Designing a minibinder against TodT

Our target was the response regulator protein TodT from Gimesia, with this sequence: MNMDNLFPDIFLIDDDDAIRNSTSALLNSQGISVIQFNSAEDFLSRTDNTIRGCVISDFHMKEGLNGIDLLKRMQMSDYQLPVIIISGSLTEPDKVEAIASGAYAILEKIDLPQCLLKLINAALNETG

We began with this 63-residue minibinder: MLSEEEIEKLQDELIESLKKDPVYKSLNKKEQFEYARPQADFLKTPAEKKLYIATLQVWINWQ

Predicted starting complex, target first:
């Protein structure tokens, strides 16, 4: 897709403004374009299954759908892009369920600055 | 500009230095940023400075 540069590389979903903004700034520092959403519902209402790139979503959002709910909704709507779930304290059953629901990967928050860029590059190269 | 190795090295060195700095650990999040931010002035390239600042902000927010 020669026109991929006209669309964002990353759809970032996190209800914490400081985390969402600083994560976006890190990605932008490396030339990765980002569009931000503060909830899964906002993402689902403004997108459809034609989007490409990679979704990064926090798992725990205070209100509304969580990351597993998002994965299931994206599966049912036939979205075709990888989803990375970010977690600070995900239980093993939740990790199993996220992978079963189609998550490309789960990234622990303690690993975030060091591992995020590598993981994103891998995910985007598979879709390109 | 920066290779994956350069990125990893800068991020690892920054984070390791913060973990070992008792003054940094005694500060709140706003003070931590202002305390550590000036170290970017010693980096040679704009790309390195930008990566340092962005990595520092992510690290502080995740603690």
């Amino acid at each position: 897709m020669n026109m991929d540069n006209l669309f964002p590389d990353i759809f970032l979903i996190d209800d914490d403004d400081a985390i969402r903004n600083s994560t976006s700034a890190l990605l932008n520092s490396q030339g990765i374009s980002v569009i931000q959403f503060n909830s899964a519902e906002d993402f689902l209402s403004r997108t459809d299954n034609t989007i490409r790139g990679c979704v990064i979503s926090d798992f725990h959002m205070k209100e509304g759908l969580n990351g597993i709910d998002l994965l299931k909704r994206m599966q049912m709507s036939d979205y075709q892009l990888p989803v990375i779930i970010i977690s600070g304290s995900l239980t093993e059953p939740d990790k199993v369920e996220a992978i079963a629901s189609g998550a490309y990967a789960i990234l622990e928050k303690i690993d975030l600055p060091q591992c995020l860029l590598k993981l994103i590059n891998a995910a985007l190269n598979e879709t390109g | 500009m920066l290779s994956e190795e350069e990125i990893e090295k800068l991020q690892d060195e920054l984070i390791e230095s913060l973990k070992k700095d008792p003054v940094y650990k005694s500060l709140n999040k706003k003070e931590q940023f202002e305390y550590a931010r000036p170290q970017a002035d010693f980096l040679k390239t704009p790309a390195e400075k930008k990566l340092y600042i962005a990595t520092l902000q992510v690290w502080i927010n995740w603690q």

Every structure and every effect on binding described here came from computed models of the complex, not from measurement.

The first design made the swap T55V in the binder's fourth helix, where threonine only grazed target L26 and P113. This was predicted to weaken binding, and we kept the starting sequence as the working design. The variant could not be placed reliably on the target. Valine is about the same size as threonine, so perhaps the hydroxyl mattered.

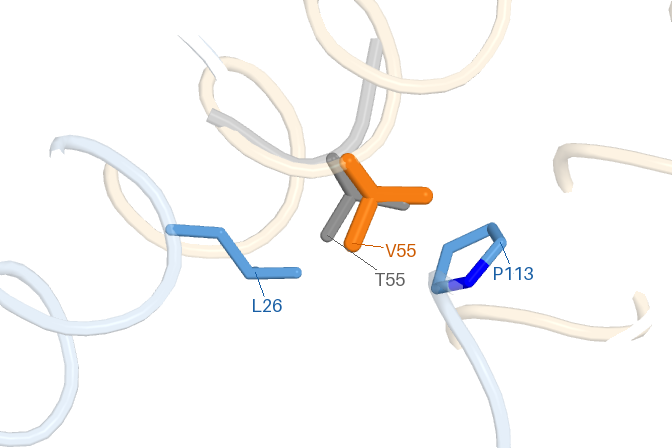
T55V beside target L26 and P113, with the old side chain in gray, the new one in orange and target residues in blue. Each close-up shows one of several predicted models, with close polar atoms joined by dashes; the discussion ignores those that don't recur across predictions.

Next came V58Q, at a valine nestled against target S22, L26, L112 and P113. Predicted binding weakened, so valine stayed. No dependable bound arrangement emerged, but a polar amide probably suited this largely greasy patch poorly.

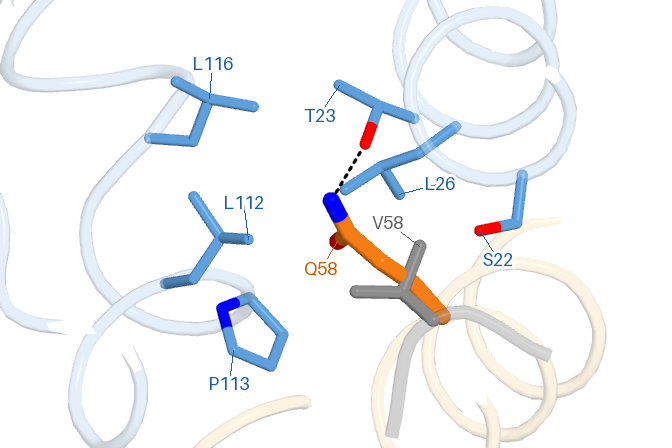
V58Q among target S22, T23, L26, L112, P113 and L116.

On the binder's first helix, one design combined E8K, Q11N and D12N. Binder E8 had formed a salt bridge with target K118, while Q11 and D12 had hydrogen-bonded to the target's P113 backbone and Q114, respectively. The set was predicted to weaken binding and was dropped. Its placement was uncertain. Lysine facing lysine may have been repulsive, though no single swap could be blamed.

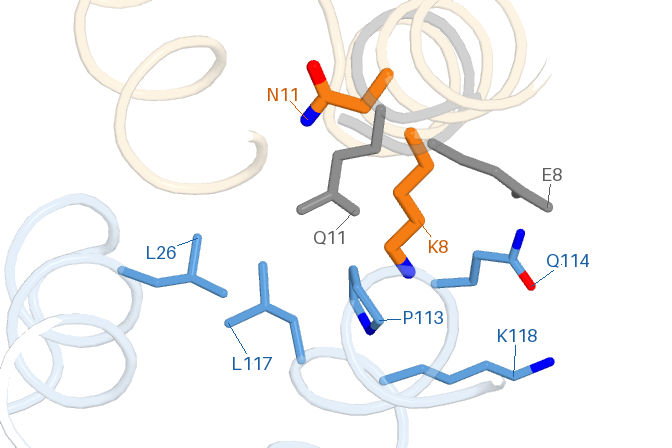
Q11N and E8K near target P113, Q114 and K118.

Q11M alone replaced the glutamine that bonded to the backbone of target P113. Predicted binding was about the same, and we kept glutamine. Methionine only brushed target Q114, and the binder shifted. Its I15, T55 and W62 gained contacts with target L112, P113 and L107, respectively, while its I7, I15 and V58 lost those with target Q30, Q114 and L112. The gains may have offset the losses.

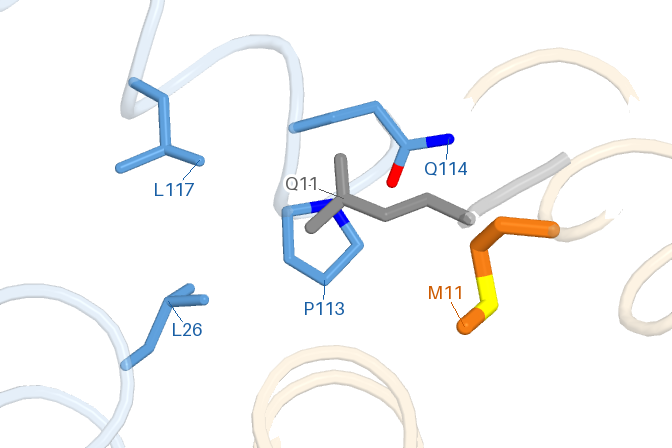
Q11M with target L26, P113, Q114 and L117.

K50E reversed the charge of a fourth-helix residue resting on target S29. The swap was predicted to strengthen binding and entered the working design. Glutamate still rested on that serine, and binder V58 lost touch with target P113. Those contacts did not explain the gain, which may have been electrostatic.

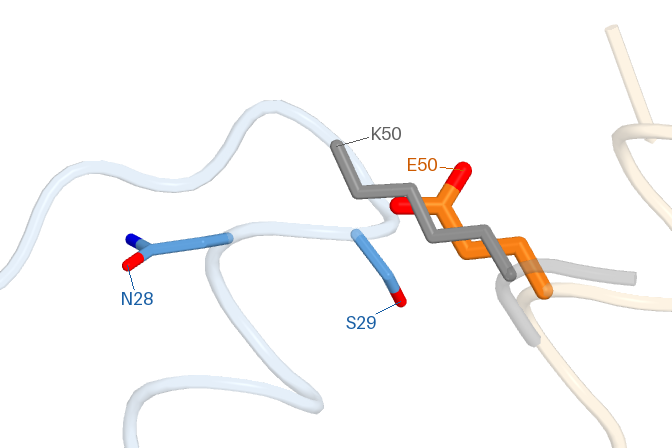
K50E beside target N28 and S29.

V58F then put a ring where valine touched target S22, L26 and L112. The prediction was weaker binding, so we left it behind. Phenylalanine reached target T23, L26, P113 and L116, but binder Q11 lost its hydrogen bond to the target backbone, and binder Q57 came away from target S22. The extra bulk probably disturbed the surrounding fit.

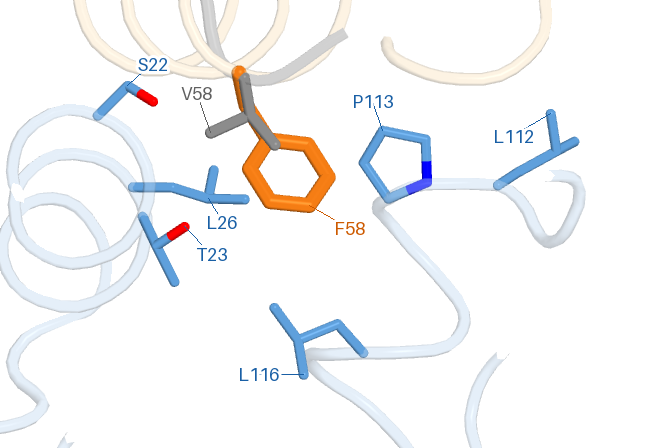
V58F among target S22, T23, L26, L112, P113 and L116.

Another design joined E50T, Q57L and W62F. The glutamate had touched target S29 and the glutamine target S22, while the tryptophan lay against target I19, I86, K109 and L112 and hydrogen-bonded to T23. Together, the swaps weakened predicted binding, and none was kept. Without a trustworthy model of the complex, the cause remained open.

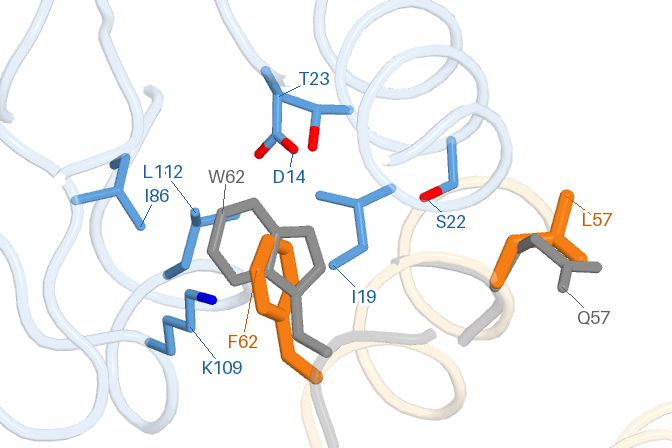
W62F and Q57L near target I19, S22, T23, I86, K109 and L112.

A54R lengthened a small side chain that sat against target L26. Binding was predicted to strengthen, and arginine joined the working design. It touched target A25 as well as L26, suggesting that its long hydrocarbon stem covered surface that alanine could not reach.

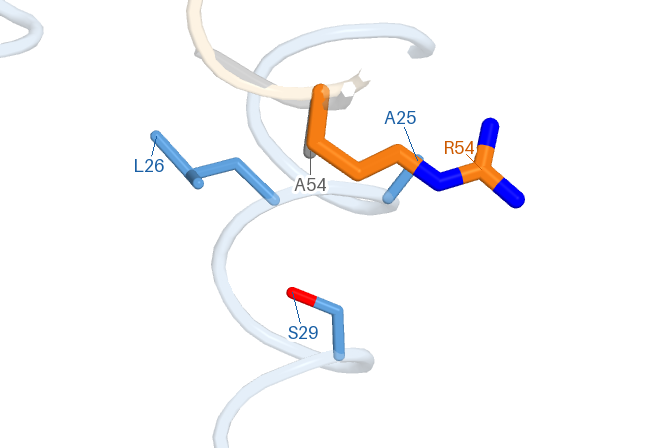
A54R with target A25, L26 and S29.

I15V, W59F and W62Y came together. The isoleucine had contacted target P113 and Q114, binder W59 had met target I110 and P113, and binder W62 had met target I19, I86, K109 and L112. This design was predicted to strengthen binding, so all three swaps went forward. On the target, valine retained Q114, phenylalanine retained P113, and tyrosine retained I19, K109 and L112. Smaller side chains may have fitted more comfortably, but their contributions could not be separated.

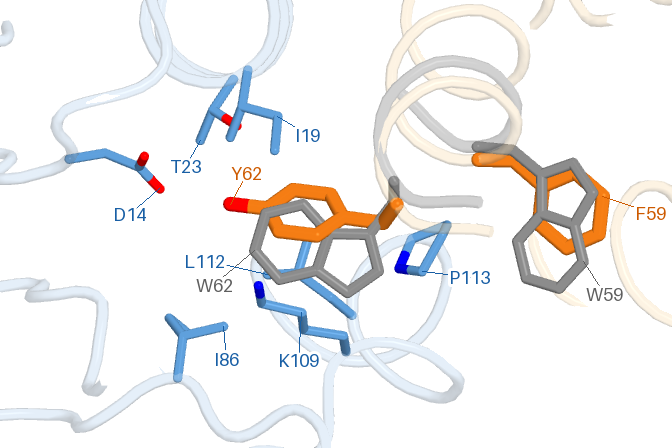
W62Y and W59F near target I19, I86, K109, L112 and P113.

E4D shortened a first-helix glutamate that only skimmed target K118. It made little difference to predicted binding and was not adopted. Aspartate skimmed target N121 instead, and binder T55 lost contact with target P113. This binder position seemed to contribute little either way.

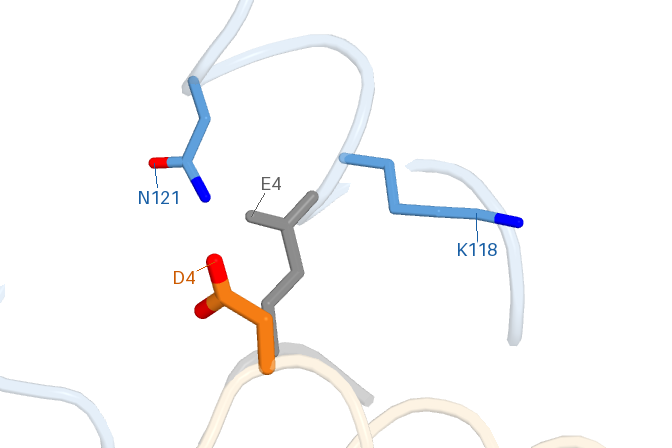
E4D beside target K118 and N121.

Further along that helix, K19R replaced a lysine with no lasting target contact. Predicted binding strengthened, and the working design took the swap. Arginine lay against target I110 and hydrogen-bonded to its backbone. Its longer reach and broad guanidinium group probably allowed an interaction that lysine could not sustain.

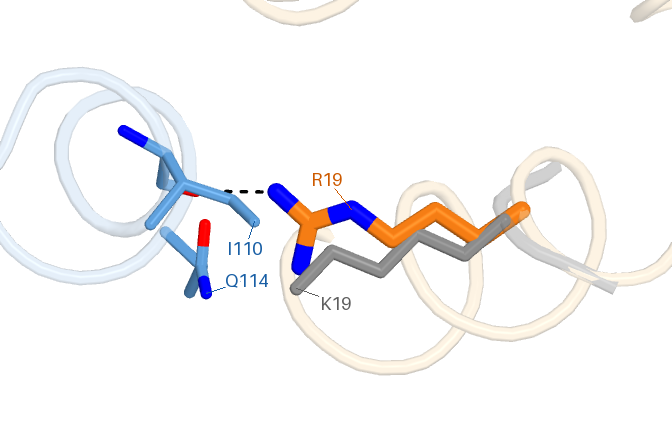
K19R with target I110 and Q114.

I53V trimmed a fourth-helix residue that had no regular contact with the target. Binding was predicted to stay much the same, so isoleucine remained. Valine likewise stayed clear of the target, which probably explained the indifference, although binder E4 lost a hydrogen bond to target N121.

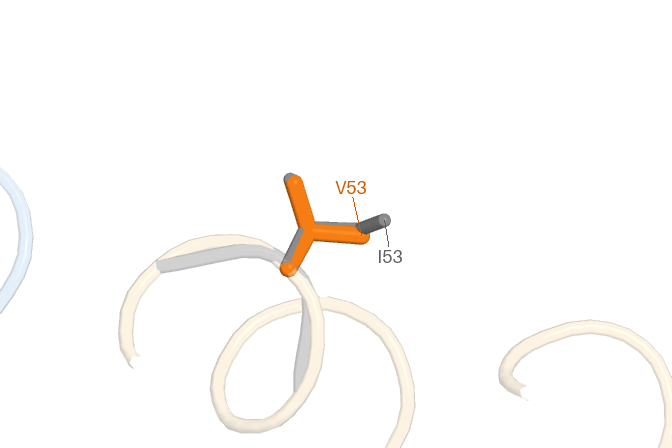
I53V, with no target residue close enough to be drawn.

We then tried Q11I, V58A and Y62W together. Glutamine had bonded to the target's P113 backbone and touched Q114, valine had met target S22, L26 and P113, and tyrosine had met target I19, K109 and L112. The combination was predicted to weaken binding greatly and was discarded. No reliable placement was found. Losing a hydrogen bond and central packing at once may have been too costly, though no swap was isolated.

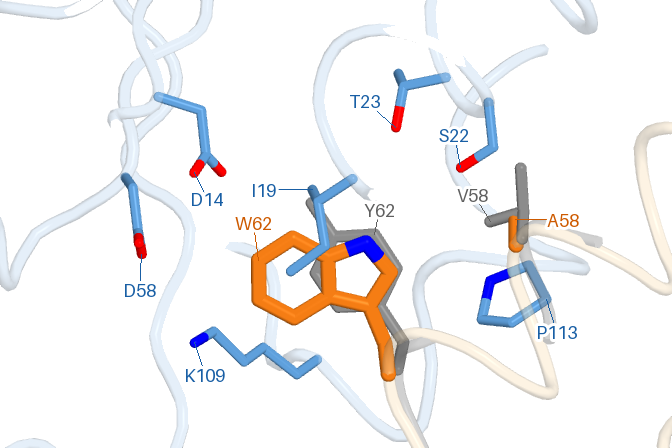
Y62W and V58A, laid onto the working design's pose, near target I19, S22, T23, K109 and P113.

E8D shortened the binder's half of the salt bridge with target K118. Predicted binding hardly moved, and glutamate stayed. Aspartate still touched the lysine but no longer formed the bridge, suggesting that a nearby negative charge was enough.

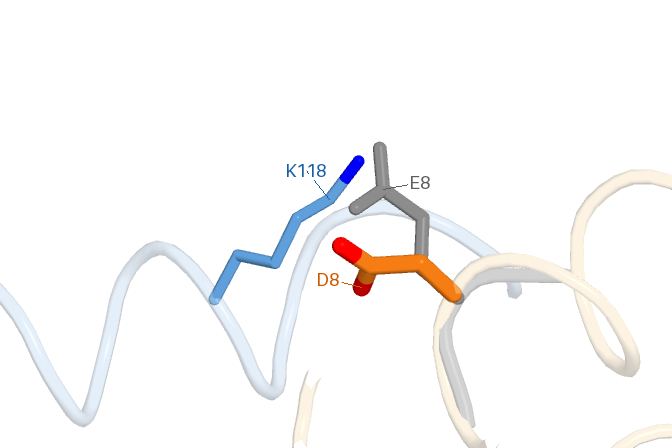
E8D beside target K118.

In another design, E4M, A36W and R54A were combined. The glutamate had hydrogen-bonded to target N121, the third-helix alanine had no persistent target contact, and the arginine had covered target A25 and L26. The models predicted weaker binding, and the working design stood. Methionine met target L117 and K118, tryptophan found no steady partner, and binder I7 gained target Q30. The restored alanine touched only target L26. Losing arginine was a likely contributor, given the earlier result for A54R alone.

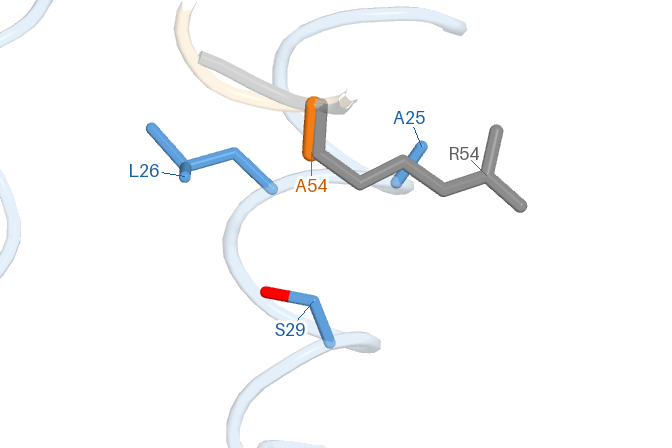
R54A with target A25, L26 and S29.

E50Q removed the charge from the glutamate lying against target S29. This swap was predicted to weaken binding and was set aside. Glutamine kept the same contact. Since glutamate had outperformed both lysine and glutamine, negative charge seemed useful here, although no charged partner appeared among its contacts.

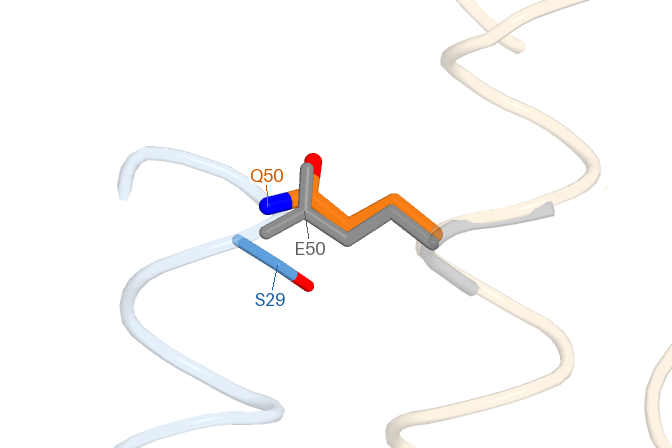
E50Q beside target S29.

E4S, D12E and N61S changed three polar binder residues. The glutamate had hydrogen-bonded to target N121, the aspartate had grazed target Q114, and the asparagine had hydrogen-bonded to target S22. Predicted binding was essentially unchanged, and the swaps were not kept. Binder S4 just reached target N121, binder E12 leaned on target Q114, and binder S61 touched target I19 while preserving the bond to S22. These positions appeared to tolerate other polar side chains.

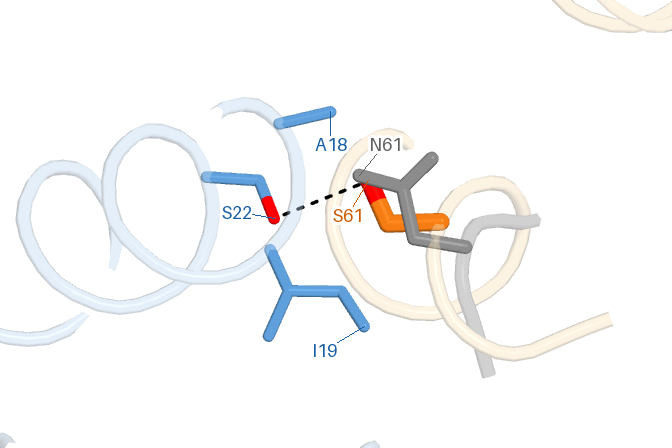
N61S with target A18, I19 and S22.

The best design overall carried I15V, K19R, K50E, A54R, W59F and W62Y. Its interface was modelled with confidence, and it was predicted to bind far more strongly than the start.

Its sequence was: MLSEEEIEKLQDELVESLRKDPVYKSLNKKEQFEYARPQADFLKTPAEKELYIRTLQVFINYQ

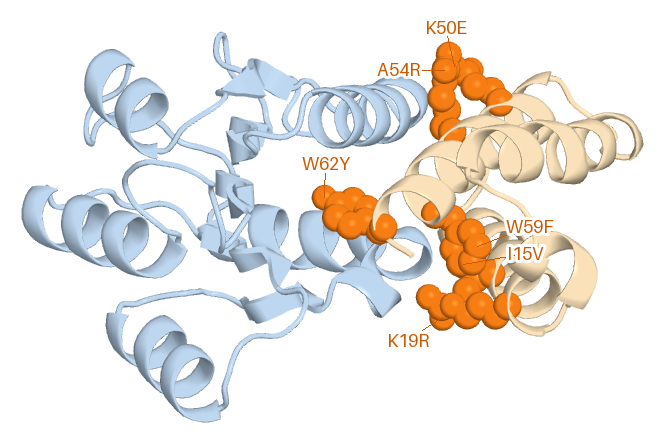
The final complex, with the target in pale blue, the binder in pale orange and side chains that differ from the start as orange spheres.

So what did this target want? The predictions favored a binder whose first and fourth helices carried the interface. At its center, they favored a compact, nonpolar valine at binder position 58 against target S22, L26 and P113, with threonine nearby at 55. They favored arginine at binder position 19 to reach the backbone of target I110, arginine at 54 to cover target A25 and L26, and glutamate at 50 beside target S29. Binder V15, F59 and Y62 were preferred as a group over their larger predecessors.

There was more freedom at binder positions 4, 12, 53 and 61, while position 8 accepted either acid and position 11 accepted methionine as well as glutamine. The swaps to avoid, according to the predictions, were those that put a polar amide or a bulky ring at binder position 58, removed the hydroxyl at 55, or gave up the negative charge at 50.